# Minibinder substitutions against a DUF6876 domain-containing protein

A phenylalanine in a loop is the landmark of this site on a DUF6876 domain-containing protein. Leucines, a tyrosine and several charged residues make up much of the remaining surface.

Target sequence: MQQINPETTNPPRLDSTELSTALSQFTGTEHWYRHSLNKRMLYTDGVRYFAKNGGELGAYWLLDKTALEICPLLHRKKQAFGVVSVSVNLDHSADIIVTDGNEQQLLRLDIQFTDLQNGEWRFYLIEEGDHRVMLLLGEY

Starting binder, 87 residues: NYLSEEEREKVQLKLLKESFEIENSTDVKKVKSVFDKMVKAAERFKDPKDREELVRRMKGRKMQFKHRGDKELVKIAQEYIDKVEAI

Folding the sequences together gives this model.
Amino acid sequence: MQQINPETTNPPRLDSTELSTALSQFTGTEHWYRHSLNKRMLYTDGVRYFAKNGGELGAYWLLDKTALEICPLLHRKKQAFGVVSVSVNLDHSADIIVTDGNEQQLLRLDIQFTDLQNGEWRFYLIEEGDHRVMLLLGEY
Amino acid sequence: NYLSEEEREKVQLKLLKESFEIENSTDVKKVKSVFDKMVKAAERFKDPKDREELVRRMKGRKMQFKHRGDKELVKIAQEYIDKVEAI
Repeated sequence: MQQINPETTNPPRLDSTELSTALSQFTGTEHWYRHSLNKRMLYTDGVRYFAKNGGELGAYWLLDKTALEICPLLHRKKQAFGVVSVSVNLDHSADIIVTDGNEQQLLRLDIQFTDLQNGEWRFYLIEEGDHRVMLLLGEY
Repeated sequence: NYLSEEEREKVQLKLLKESFEIENSTDVKKVKSVFDKMVKAAERFKDPKDREELVRRMKGRKMQFKHRGDKELVKIAQEYIDKVEAI
């Protein structure tokens, strides 16, 4: 095994195909995790795996934007269901598009730089009681 | 003195919002102001995992600065990362 770059301190990360394949294995969740700074936001085993393995530093920034920007937006617009699509380009730029699941765009965020693997990463945001759950498409 | 759980959560939320505000900033003084607040807060976090979260955010900003070629902000980010890690 190649030596990990010590500057980043993370374990070797998966490439885009490996991450996508690993995420496809999540078809449900056994545990729900609470976002530390938005207690109304929960996330699944699959989303937690994504956060740990997305990019070199982890994709926690996406969970943070979801908790602080996207979930409040969905609440204000009375949307019970949302789809978050993150498109990461080879030049490390990205966009986040949030829809209502019926082809209506609710929000677009432009990201100048991310270490998240290139490709398209999608999540559902669904209301469940007084919480909103972030989950992988396969966990729905 | 360490912050209470409620105080820590309020501080962390404010710092996260400020971190988003500097995401695309080239203003050295503004970035330093936010990082200085992060170091001062980290000294009052009881749980080292909360300090690690701040370091992760600073490392993310450092990577962004490096990507756009901002050598001054890269150096500044590393200095503040070192300060938090030394706590």

All structures and outcomes here are computed, with no experimental confirmation.

In the starting design, binder helix 1 lay against target L37, D64, K65 and L68, while helix 3 covered target L57, Y60, H92, D115 and the landmark F113. Binder E9 and E23 formed salt bridges with target K39 and K65, respectively. Each candidate was built on the running best.

## E5K

E5K was a predicted regression from the starting design. Binder E5, in helix 1, had no stable contact, whereas the lysine sat near target K39, so repulsion was a plausible cause. Elsewhere, binder R57 gained a salt bridge to target D64, and binder E53 no longer sat close to that acid. This apparently favorable exchange did not rescue the candidate.

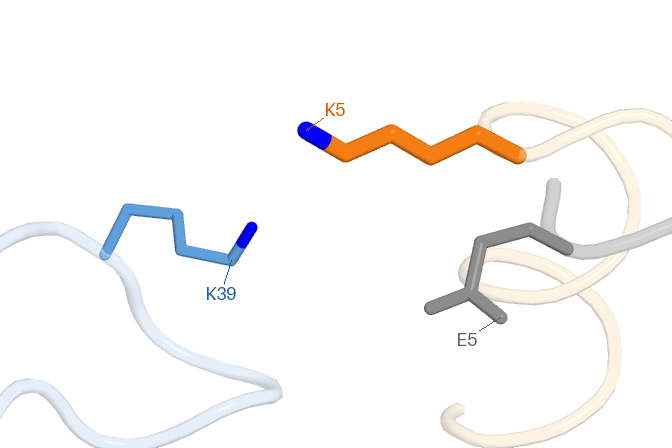
E5K near target K39, with the old side chain in gray, the new one in orange and target residues in blue. These views use one predicted model apiece and draw its polar contacts as dashes; the text goes by what most predictions agree on, which may be fewer bonds.

## R56F

With R56F, predicted affinity fell sharply. The helix 3 arginine had packed against target Y60. Phenylalanine kept Y60 and added target L57, but binder K59 lost its own contact with L57. The ring may have displaced its neighbor, and it also removed a positive charge from a largely acidic site.

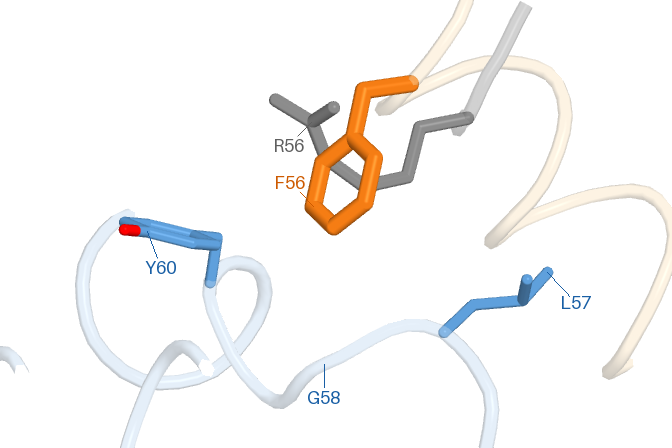
R56F with target L57, G58 and Y60.

## M63I

The M63I variant's modelled engagement with the target faded. In helix 3, methionine had spanned target L57, F113 and D115. The shorter, branched isoleucine missed D115, suggesting that reach mattered. Binder K59 also came off L57, and a new hydrogen bond from binder Q64 to the target F113 backbone did not compensate.

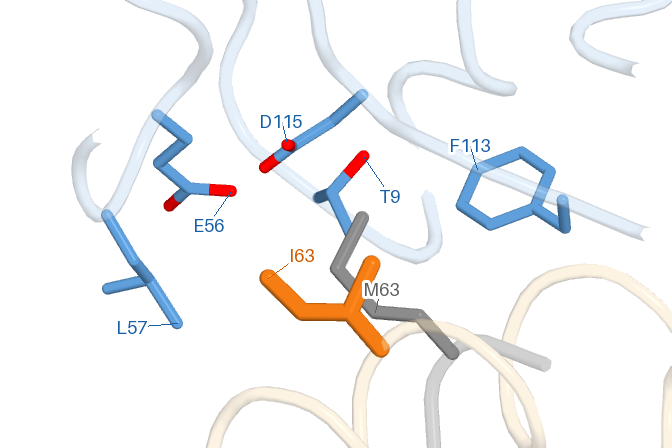
M63I with target T9, E56, L57, F113 and D115.

## F20M

The F20M variant was predicted to bind more strongly and became the running best. The helix 1 phenylalanine had rested on target D64, K65 and L68. Methionine kept K65 and L68 but traded D64 for E69. A flexible chain may have followed this helical surface better than a rigid ring.

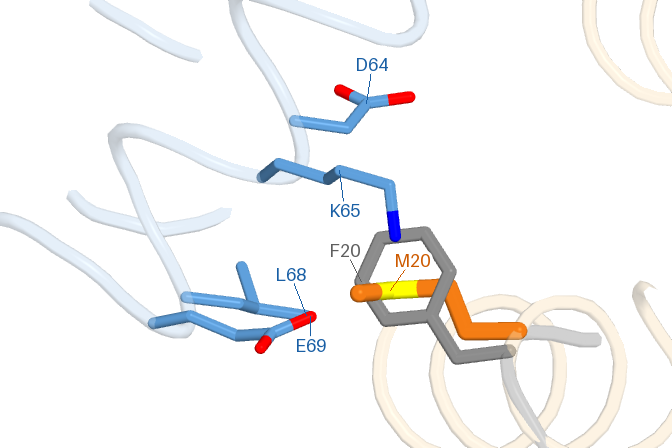
F20M with target D64, K65, L68 and E69.

## L13Q

Introducing L13Q loosened the binder's predicted grip. The helix 1 leucine had packed against target L68. Glutamine turned to target L37, packing there and hydrogen bonding to its backbone. Despite that bond and another from binder E53 to target S36, the exchange probably cost too much nonpolar contact.

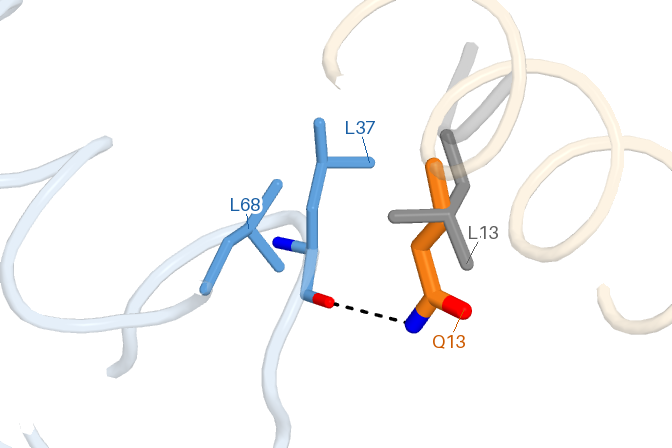
L13Q with target L37 and L68.

## Q64F

Q64F was a large predicted step backward. The helix 3 glutamine had leaned on target F113, and phenylalanine touched both F113 and Q112. Binder K59 meanwhile lost target L57. The bulky ring may have shifted the helix, though the contacts did not clearly explain so large a loss.

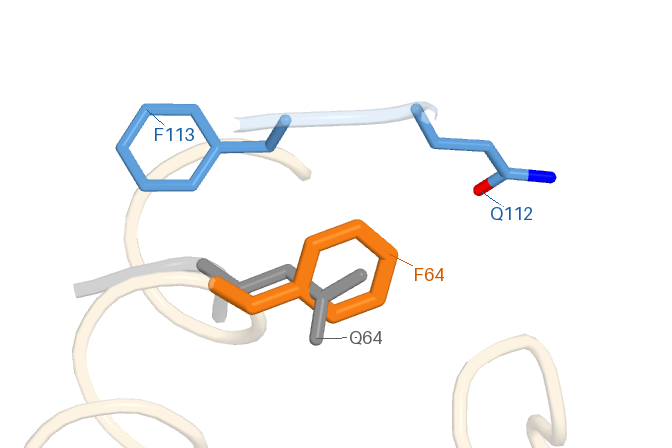
Q64F with target Q112 and F113.

## K66E

K66E raised predicted affinity and joined F20M in the running best. The helix 3 lysine had only grazed target P6, E7 and T8, and glutamate made no lasting contact. Binder R56 gained packing against target L57, so the benefit may have been indirect. The contacts at position 66 did not account for it.

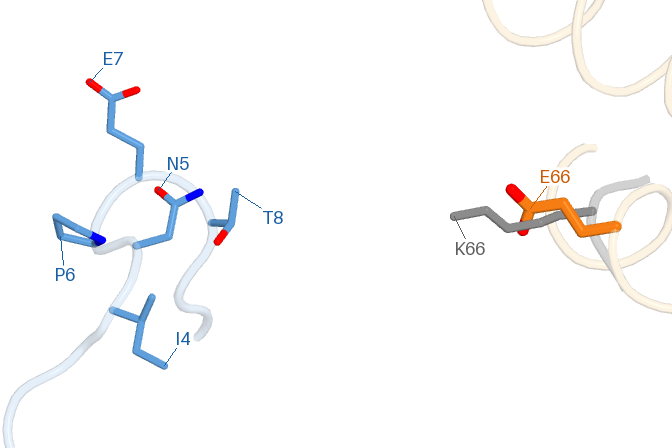
K66E with target I4, N5, P6, E7 and T8.

## E23Q+K59A

Modelled engagement faded steeply with E23Q+K59A. In the binder loop after helix 1, the salt bridge from E23 to target K65 gave way to a glancing contact from neutral glutamine. In helix 3, alanine still packed on target L57 as K59 had, but binder R56 lost that leucine. The broken charge pair was a likely contributor, although neither substitution was tested alone.

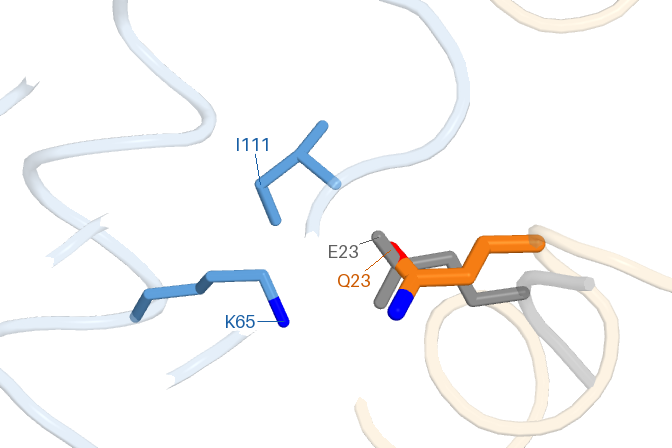
E23Q with target K65 and I111.

## Q12M

The Q12M variant was predicted to bind far less strongly than the running best. The helix 1 glutamine had packed against target L37, which methionine only brushed. Greater hydrophobicity thus brought no better packing, perhaps because the polar amide helped position the side chain.

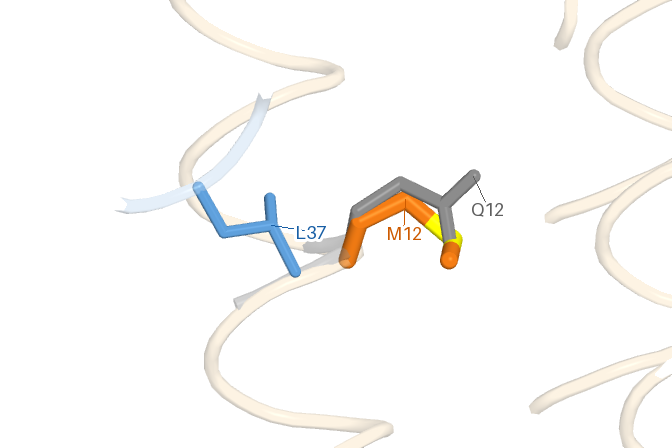
Q12M with target L37.

## E53D

E53D left the predicted grip about unchanged and was not kept. In helix 3, E53 had sat close to the like-charged target D64, while the shorter aspartate had no consistent contact. That apparent repulsion therefore seemed to cost little.

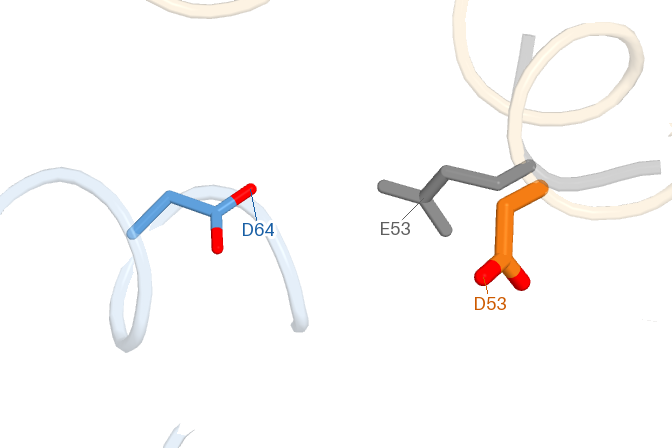
E53D with target D64.

## Q12L+H67R

Q12L+H67R was a severe predicted regression. In the running best, binder Q12 packed against target L37, while H67 in helix 3 packed against target H92 and F113 and hydrogen bonded to the D91 backbone. The candidate could not be placed reliably on the target, so its contacts were unknown. Q12M had already suggested that position 12 was sensitive, but the loss could not be assigned to either substitution.

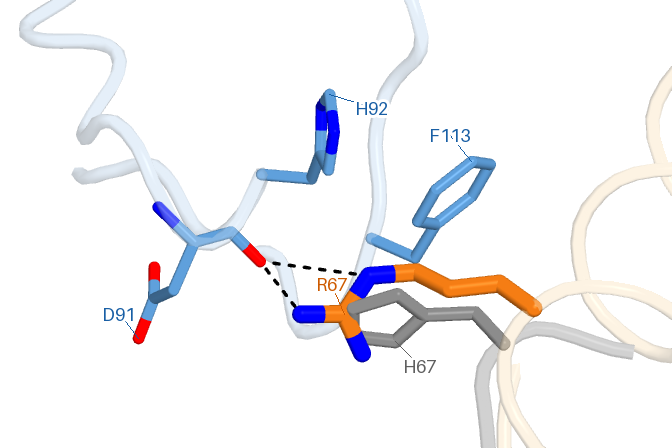
H67R with target D91, H92 and F113.

## M63A

Predicted affinity dropped sharply with M63A. Where methionine had covered target L57, F113 and D115, alanine only skimmed L57 and F113. Binder R56 also lost L57, and binder H67 lost its bond to the target D91 backbone. Truncation probably left a gap that unsettled neighboring parts of helix 3.

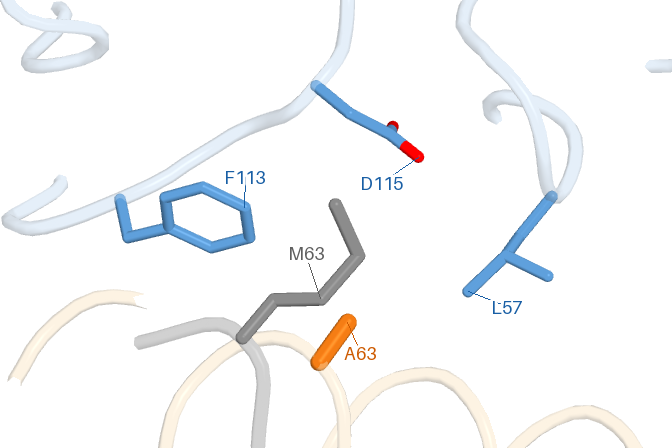
M63A with target L57, F113 and D115.

## M63Q

Modelled engagement held roughly steady with M63Q, and methionine was retained. Glutamine preserved the packing against target L57, F113 and D115 and added a hydrogen bond to D115. Together with the isoleucine and alanine results, this suggested that a long side chain reaching D115 mattered more than hydrophobicity.

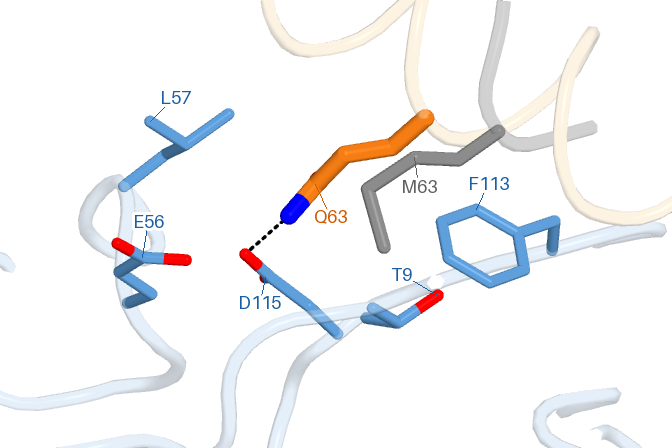
M63Q with target T9, E56, L57, F113 and D115.

## Q64N

The Q64N variant was expected to bind less strongly than the running best. Asparagine, a methylene shorter, made only marginal contact with target F113, where glutamine had packed. Binder R56 lost target L57, and binder H67 lost its bond to target D91. With phenylalanine also disfavored, this position seemed to need glutamine's length without added bulk.

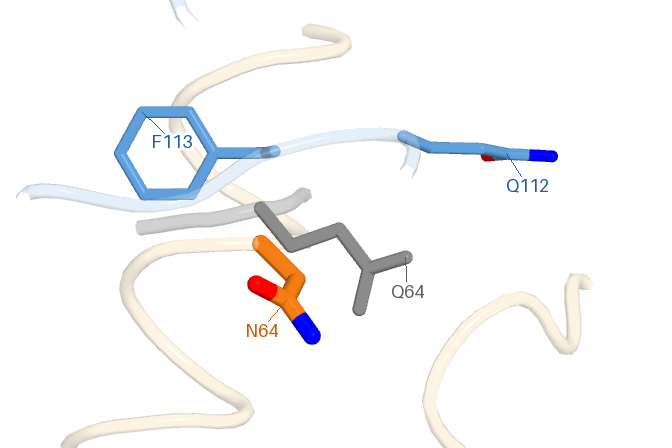
Q64N with target Q112 and F113.

## T26K+R68F

Adding T26K+R68F tightened the predicted grip, and both substitutions entered the running best. Binder position 26, in a loop, had no persistent target contact before or after. In helix 3, R68 had just grazed target Q112, whereas phenylalanine packed against it. That packing offered a plausible explanation, but neither substitution was isolated.

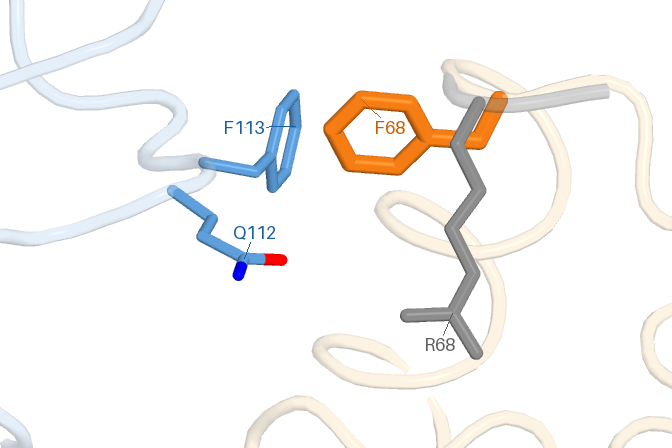
R68F with target Q112 and F113.

## G60A

G60A made no clear predicted difference and was not carried forward. The helix 3 glycine had lightly touched target L57 and F113, and alanine lightly touched only L57. The methyl group seemed to be tolerated without adding useful packing.

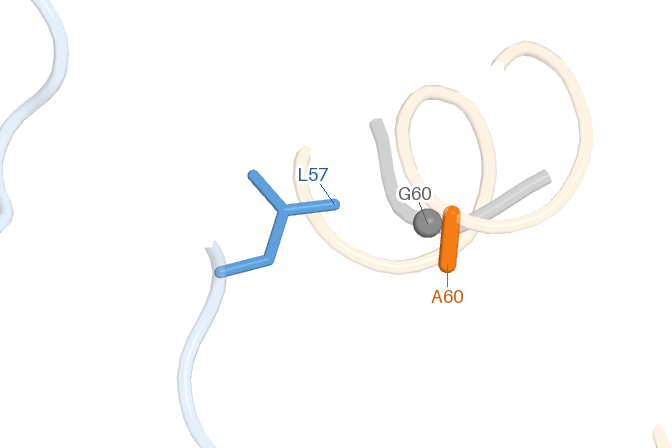
G60A with target L57.

## The overall best design

The best design carried F20M+T26K+K66E+R68F. It was predicted to bind far better than the start, with a confidently modelled interface.

Final binder: NYLSEEEREKVQLKLLKESMEIENSKDVKKVKSVFDKMVKAAERFKDPKDREELVRRMKGRKMQFEHFGDKELVKIAQEYIDKVEAI

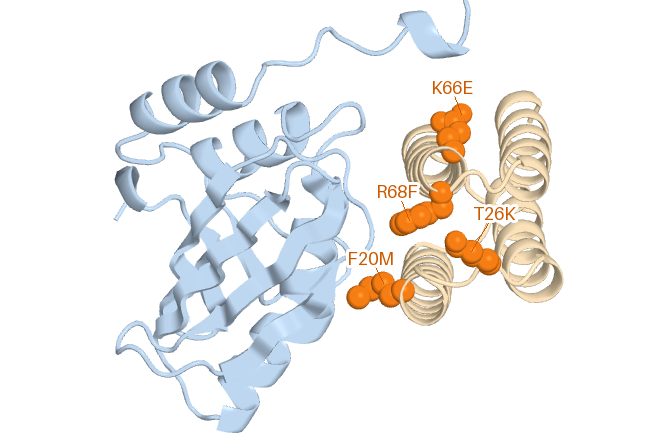
The whole final complex, with the target in pale blue, the binder in pale orange and side chains that differ from the start as orange spheres.

## What this target wants from a binder

Around target F113, the predictions favored a long side chain at binder position 63, methionine or glutamine, bridging target L57, F113 and D115. They favored glutamine at 64 and arginine over phenylalanine at 56. Binder H67 held target D91, H92 and F113, and F68 packed against target Q112, though neither was tested alone. Glutamate was preferred to lysine at 66, for unclear reasons.

Along helix 1, the predictions favored Q12 against target L37, L13 against L37 and L68, and flexible M20 across K65, L68 and E69. The best design also kept the packing of binder L16 and the salt bridges from binder E9 and E23 to target K39 and K65.

The predictions argued against positive charge near target K39, shorter side chains at binder 63 or 64, and phenylalanine at 56 or 64. Extra contacts were a poor guide: the salt bridge from binder R57 to target D64 appeared only in candidates that fared worse. Preserving the close fit around target L37, L57, L68 and F113 appeared to matter more.